# Side-chain choices in a minibinder for Pam3 gp18

A proline near the start of the target chain lies among several of the binder's side chains, between its helix and its sheet. The target is the cyanophage baseplate Pam3 plug gp18 domain-containing protein, and the binder is a 70-residue miniprotein.

Target sequence: MDYIPIDKENLPEMFDIDLADETFKLKFAYNETGDFFTVDLFRPTGEEEDEEMIIGEKMVLNKPLWSDITDLSLPAPQLVPMDLSGIETRLTWDNFEKTVFLYINDQADDEDDPL

Starting binder sequence: SLYGRWEIGGVILRVRIRYIPRGRVYEVNFFIRFPDGEEGVLILRVKTLEQAFTKVRIMVERQRYEAAEQ

The two are predicted to dock like this:
Amino acid sequence: MDYIPIDKENLPEMFDIDLADETFKLKFAYNETGDFFTVDLFRPTGEEEDEEMIIGEKMVLNKPLWSDITDLSLPAPQLVPMDLSGIETRLTWDNFEKTVFLYINDQADDEDDPL
Amino acid sequence: SLYGRWEIGGVILRVRIRYIPRGRVYEVNFFIRFPDGEEGVLILRVKTLEQAFTKVRIMVERQRYEAAEQ
Repeated sequence: MDYIPIDKENLPEMFDIDLADETFKLKFAYNETGDFFTVDLFRPTGEEEDEEMIIGEKMVLNKPLWSDITDLSLPAPQLVPMDLSGIETRLTWDNFEKTVFLYINDQADDEDDPL
Repeated sequence: SLYGRWEIGGVILRVRIRYIPRGRVYEVNFFIRFPDGEEGVLILRVKTLEQAFTKVRIMVERQRYEAAEQ
């Protein structure tokens, strides 16, 4: 499972990324008061201003980004902060890019098990 | 274009960095093959070559961490 390399030592950081043949722009930031990260999602326009899609989405361990929003224009792959070892309970500055990473889940297709 | 290849704990990581003059950005293509044969592709665009190298370093360090966990 692929993940997104983020330079937490150089936040806020912004870059373009291709997700399932579509280009998006991500901006990552860190909130020192709450000890959490946020993501802004843009659609690049090639012009002066990019299209703002989602602003200030909090990165929560095991929660797919913008999963509570139903919008067909959002990236098809799920982006999920995860610790695959299962040790961590919350995404923090200390564990981000060490044990917790932002993964790209291409298998977010609707193959829901009934339970 | 700049190319790199690493083999880390059975993971093969290939990277291409190329400058795109029209957008004045560096495109960083990661091609990853896992030990189980699963493959992944990740494409990023950053404004400076320094940022491109940083993305590569972070990816390589993550793969080394994964291998050490084995």

That proline, target P5, is contacted by binder F30, L44, K55, I58 and M59. Nearby, the binder's fourth strand pairs with the target strand carrying D16, I17 and D18, while its helix reaches target Y3, F101 and Y103.

All structures and binding effects here are computed, and confirming them would take experiments. Each round makes one change to the current lead, the best design so far, and is compared with it.

## Round 1: K55R

What happens when arginine replaces lysine at position 55 of the binder's helix?

Prediction: Binding is greatly reduced, and the starting design remains the lead. K55 hydrogen-bonds to the backbone of target P5, rests against P5 and F15, and forms a salt bridge with target E13. The variant has no reliable bound arrangement. Since arginine keeps the charge, its broader tip may be the difficulty.

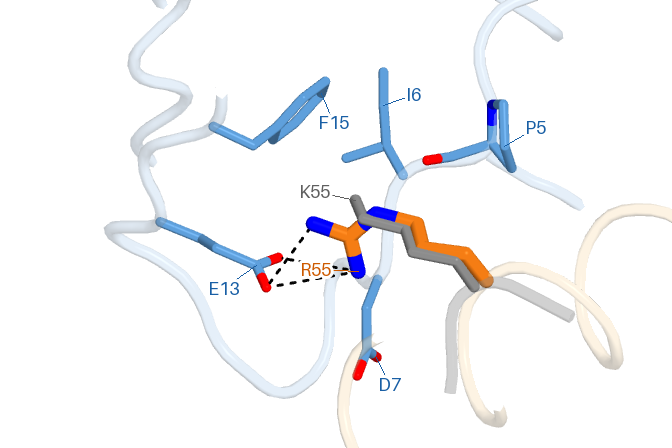
K55R beside target P5, E13 and F15, with the old side chain gray, the new one orange and target residues blue. These views use one predicted model apiece and draw its polar contacts as dashes; the discussion ignores those that don't recur across predictions.

## Round 2: G40R

How does the binder respond to arginine in place of glycine 40, on its fourth strand?

Prediction: Binding is essentially unchanged, so G40 stays. Glycine only grazes target D2, whereas arginine lies against it and forms a salt bridge. Binder F30 meanwhile loses its contact with target P5, which may offset the gain.

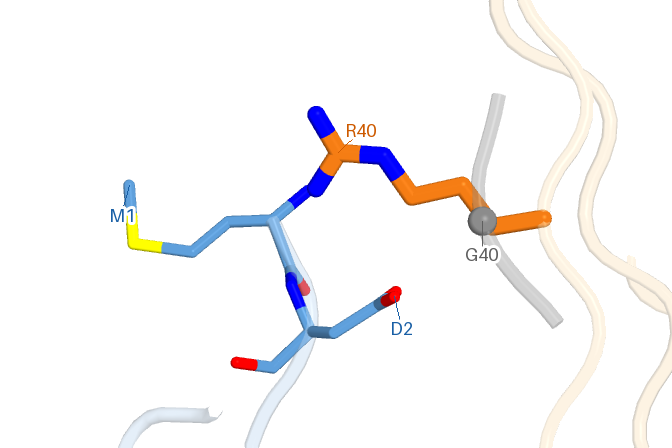
G40R with target M1 and D2.

## Round 3: L44R

What if leucine 44, further along that strand, becomes arginine?

Prediction: The variant is far inferior by the score and is set aside. L44 sits against target P5, F15 and I17, a nonpolar cluster. With arginine, the binder cannot be placed with confidence, probably because burying a charge among these residues is costly.

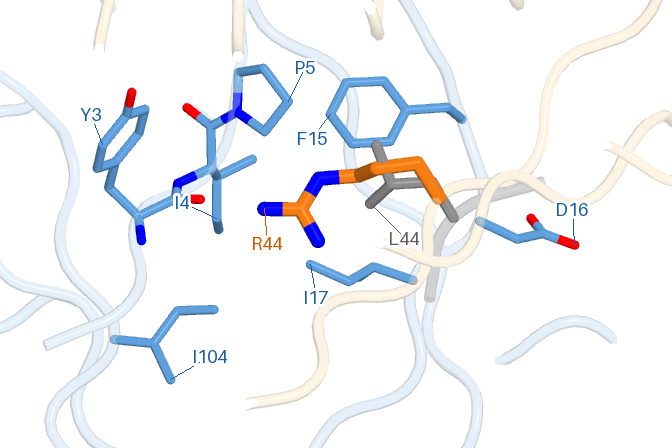
L44R among target P5, F15 and I17.

## Round 4: R45Y

How does tyrosine compare with arginine at the binder's next position, 45?

Prediction: Binding is sharply reduced, and R45 is retained. It shares a backbone hydrogen bond with target D16, lies against that residue and forms a salt bridge with target D18. The variant yields no dependable complex. Tyrosine lacks the positive charge that seems to suit this acidic strand.

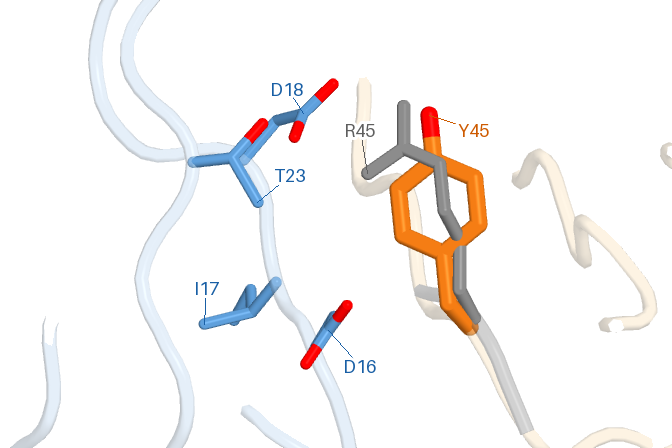
R45Y alongside target D16, I17, D18 and T23.

## Round 5: I43T

What follows from exchanging isoleucine 43 for threonine on the fourth strand?

Prediction: Binding is improved, and I43T enters the current lead. Both residues touch target D18 and pair with its backbone, while binder F30 loses contact with target P5, so the contacts do not explain the gain. Threonine may help by keeping a strand-friendly branched shape while giving the aspartate a more polar neighbour.

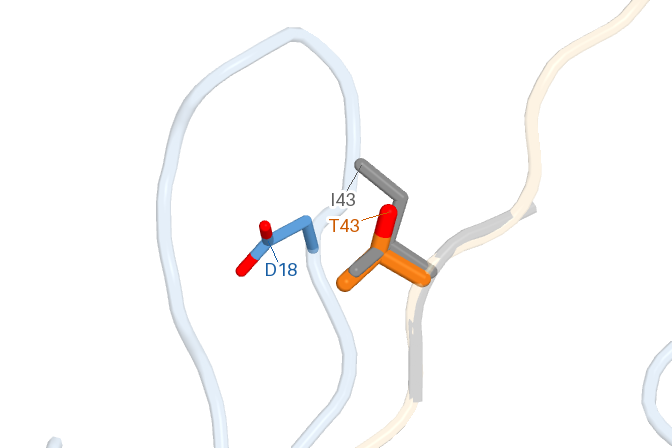
I43T next to target D18.

## Round 6: K55E

What does reversing the charge at helix position 55, from lysine to glutamate, do?

Prediction: By the score, this design is far inferior, so lysine stays. No convincing bound structure emerges. Glutamate's side chain cannot donate lysine's hydrogen bond to the backbone of target P5, and it would probably repel target E13. Together with K55R, this suggests that both charge and shape matter.

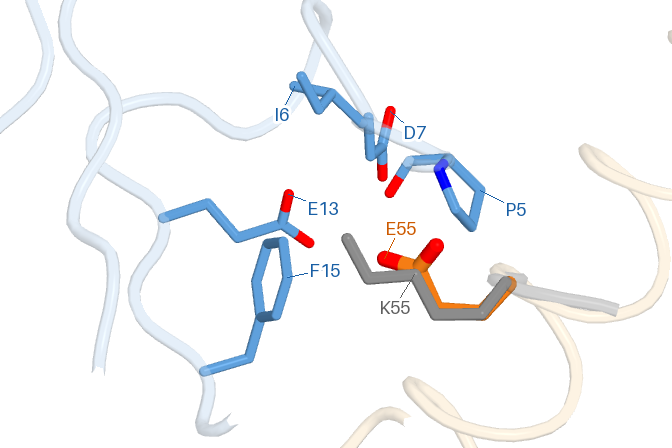
K55E with target P5, D7, E13 and F15.

## Round 7: I58L

Does it matter whether helix position 58 holds isoleucine or its isomer, leucine?

Prediction: Binding is greatly improved, and I58L joins I43T in the lead. Leucine keeps the backbone hydrogen bond to target Y3 and the packing against target P5 and D7, and also reaches target I6. Moving the branch one carbon outward may fit this loop better, and leucine generally favors helices more than isoleucine does.

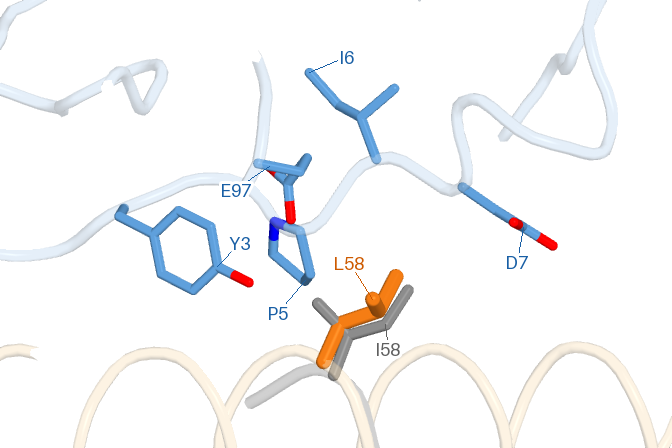
I58L beside target Y3, P5, I6 and D7.

## Round 8: E66L

What is the effect of leucine in place of glutamate 66, near the end of the helix?

Prediction: Binding stays about the same, and the change is not adopted. E66 hydrogen-bonds to target Y103, while leucine makes no lasting contact with the target. That bond apparently contributes little.

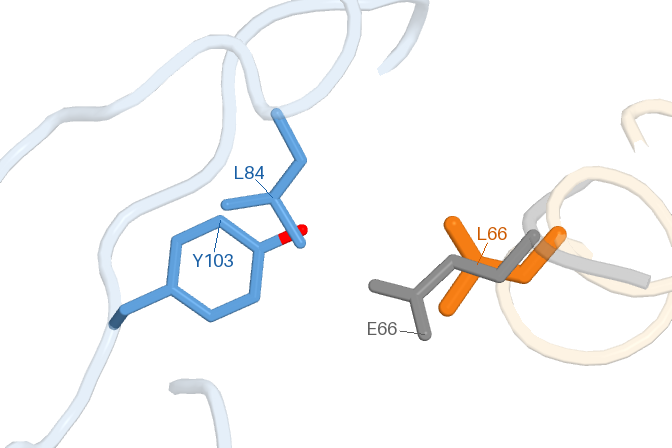
E66L with target L84 and Y103.

## Round 9: L44K

How does lysine fare in place of leucine at strand position 44?

Prediction: A large reduction in binding leaves the current lead as it is. Leucine's packing against target P5, F15 and I17 gives way to an uncertain placement of the binder. Lysine is slimmer than arginine, but it likely brings the same problem of a charge on a nonpolar surface.

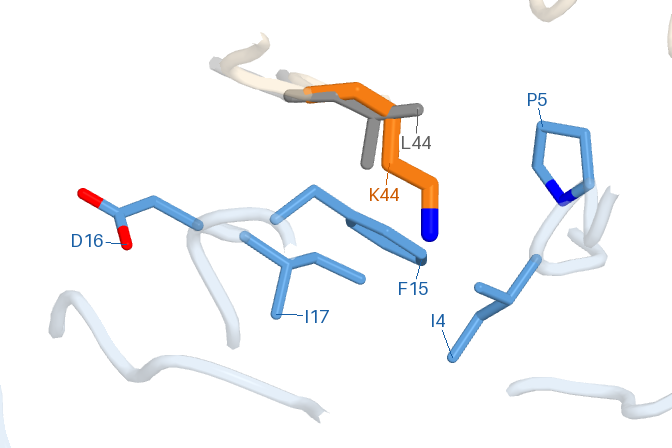
L44K among target P5, F15 and I17.

## Round 10: L44D

And what if leucine 44 becomes the negatively charged aspartate?

Prediction: This variant is far inferior by the score, and L44 remains. There is no trustworthy complex to inspect, but aspartate is presumably too short and polar to cover target P5, F15 and I17 as leucine does. Charges of both signs fare badly, pointing to a need for hydrophobic packing.

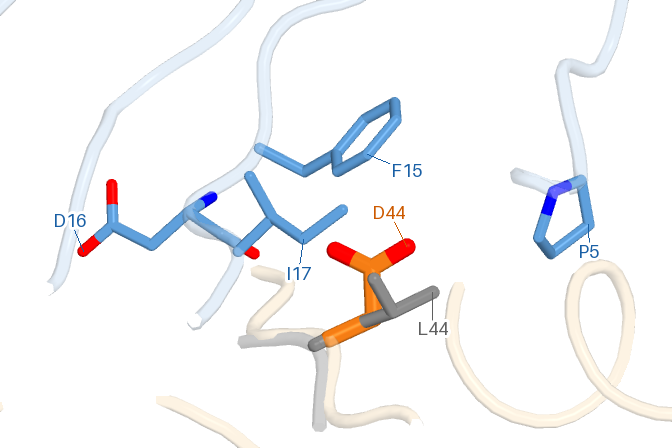
L44D with target P5, F15, D16 and I17.

## Round 11: T43N

What happens when threonine 43, on the fourth strand, gives way to asparagine?

Prediction: Binding is effectively unchanged, so the lead keeps T43. Asparagine preserves the packing and backbone pairing with target D18 and adds another hydrogen bond to it. Binder R45 also gains one to target T23. Such bonds may bring little net benefit because they replace bonds to water.

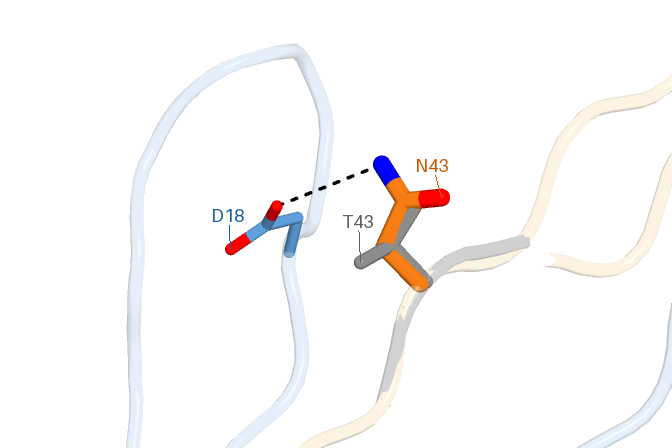
T43N next to target D18.

## Round 12: R62M

How does methionine serve in place of arginine at helix position 62?

Prediction: Binding is strongly reduced, and the change is dropped. R62 lies against three aromatic target residues, Y3, F101 and Y103, whereas the variant has no well-defined position on the target. Arginine's flat, polar end may interact with these rings in a way that flexible, nonpolar methionine cannot.

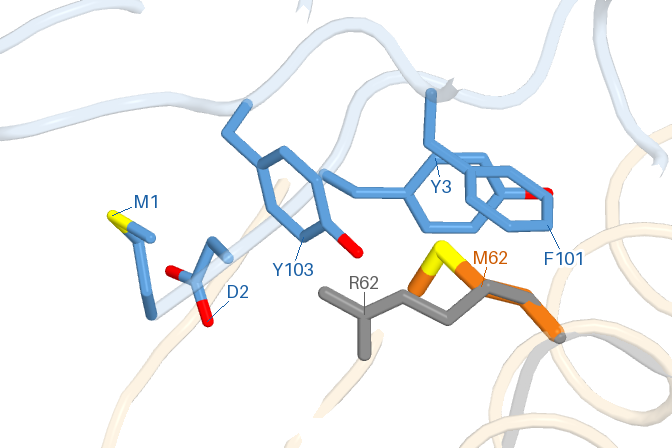
R62M beside target Y3, F101 and Y103.

## Round 13: L42R

What does arginine do in place of leucine 42, on the fourth strand?

Prediction: The design is far inferior to the current lead by the score, so L42 stays. Leucine touches target I17, and with arginine no credible docking is found. A long, charged side chain probably disturbs the edge of the nonpolar patch that binder L44 also covers.

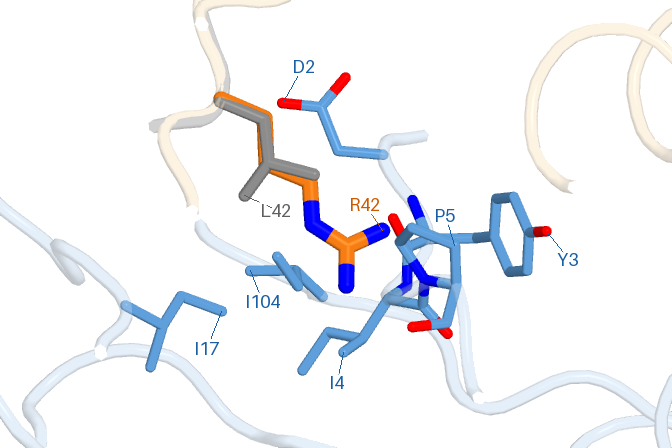
L42R with target D2, P5, I17 and I104.

## Round 14: L42V

What if the same leucine is shortened to valine?

Prediction: The two designs are about level by the score, and leucine is kept. Valine gives up the contact with target I17 and touches target D2 instead. The I17 contact therefore seems dispensable here, which suggests that arginine's trouble lies in its charge or length.

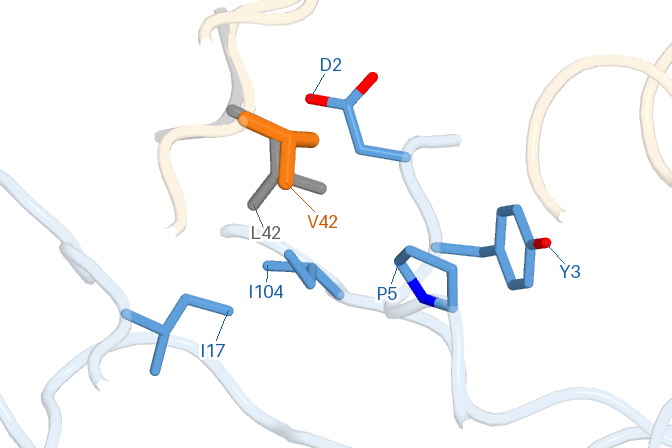
L42V near target D2 and I17.

## Round 15: L58W

How does the binder respond to tryptophan in place of leucine at helix position 58?

Prediction: Binding is greatly reduced, and the lead retains L58. Leucine fits against target P5, I6 and D7, with a backbone hydrogen bond to target Y3. The variant settles into no reliable complex, plausibly because the double ring is too large for the space between helix and loop.

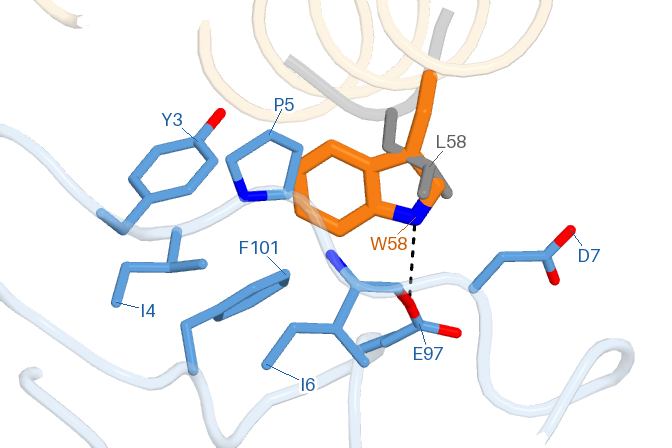
L58W beside target Y3, P5, I6 and D7.

## Round 16: Y65T

What follows when tyrosine 65, late in the helix, becomes threonine?

Prediction: The variant is inferior by the score and is not carried forward. Y65 leans on target T99 and F101, while threonine keeps no consistent contact. The aromatic ring likely supplies the reach needed to cover this edge of the site.

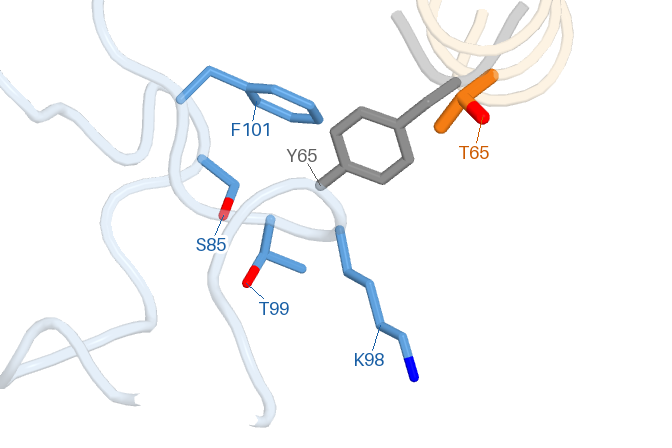
Y65T with target K98, T99 and F101.

## Round 17: F34R

How does arginine compare with phenylalanine at position 34, on the binder's third strand?

Prediction: Binding is improved, and F34R is added to the current lead. Phenylalanine only brushes target M1 and D2, whereas arginine hydrogen-bonds to the backbone of M1. A long, positive hydrogen-bond donor seems well matched to this chain end and its neighbouring aspartate.

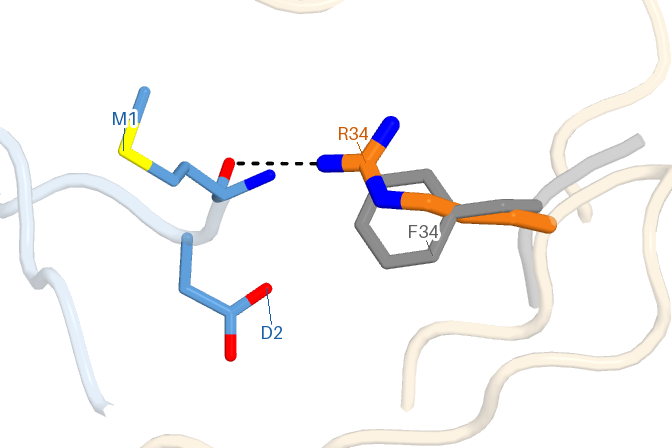
F34R beside target M1 and D2.

## Round 18: T43M

What is the effect of replacing threonine with methionine at strand position 43?

Prediction: Binding is reduced, so threonine stays. The packing and backbone bond with target D18 persist, leaving no explanation in the contacts. Still, threonine and asparagine both fare well relative to isoleucine and methionine, suggesting a preference for a small polar side chain.

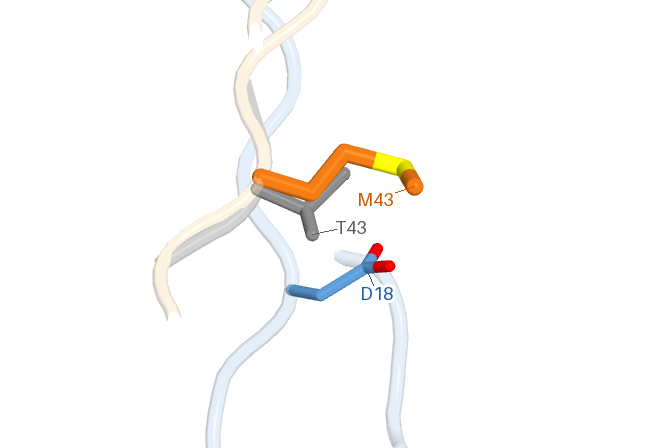
T43M next to target D18.

## Round 19: R62H

What happens when histidine replaces arginine at helix position 62?

Prediction: The variant is superior by the score and becomes the lead. Histidine keeps the packing against target Y3, F101 and Y103. Arginine's hydrogen bond to Y103 disappears, as does the backbone bond from binder M59 to target Y3, so the contacts alone do not account for the gain. Histidine shares a flat, polar group with arginine that methionine lacks, and its compact ring may sit more easily among the aromatics.

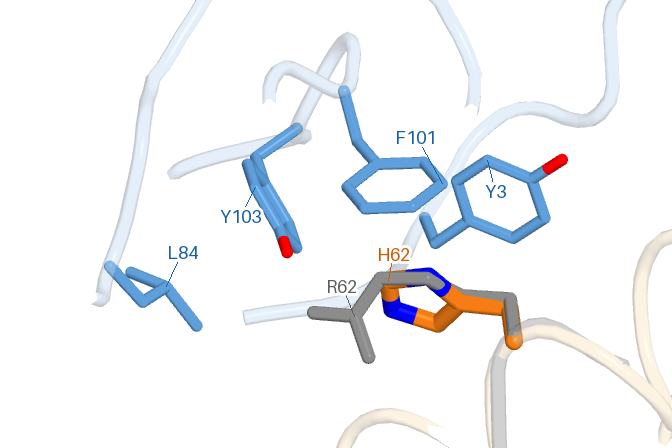
R62H among target Y3, F101 and Y103.

## What this target wants from a binder

The best design overall carries F34R, I43T, I58L and R62H. Its predicted binding is greatly improved over the start, and its interface is modelled with confidence.

Final binder sequence: SLYGRWEIGGVILRVRIRYIPRGRVYEVNFFIRRPDGEEGVLTLRVKTLEQAFTKVRLMVEHQRYEAAEQ

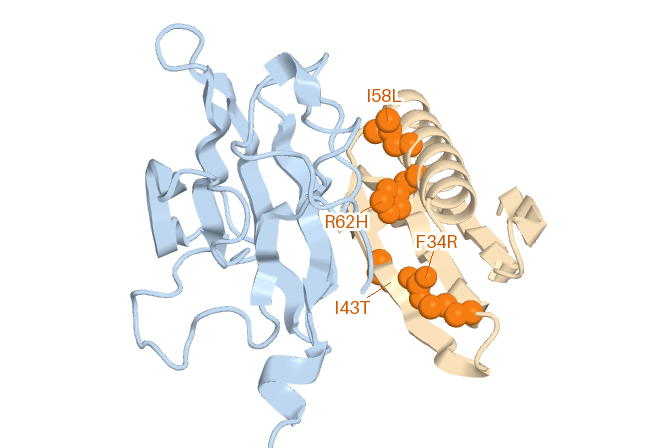
The whole final complex, with the target pale blue, the binder pale orange and side chains that differ from the start as orange spheres.

The predictions favor a closely fitted nonpolar core around target P5. Binder L44 covers target P5, F15 and I17, and binder L58 follows the target loop from P5 to D7, with binder F30 and M59 also touching the proline. Beside them, binder position 55 favors lysine, which links the backbone of target P5 to target E13. Binder position 42 accepts leucine or valine.

Along the target's acidic strand, the models favor backbone pairing, with a small polar residue at binder position 43 and arginine at 45. Arginine also suits binder position 34, where in the final design it bonds to the backbone of target M1 and forms a salt bridge with target D2. The target's aromatic patch appears to prefer flat partners, with histidine at binder position 62 and tyrosine at 65 the best of those tried.

In the binder, the predictions argue against charge at 44, arginine at 42, arginine or glutamate at 55, tyrosine at 45, tryptophan at 58 and methionine at 62. Nonpolar residues at 43 and threonine at 65 carry smaller costs. An extra hydrogen bond or salt bridge does not by itself ensure better predicted binding, so each side chain is best judged by how its shape and polarity fit its surroundings.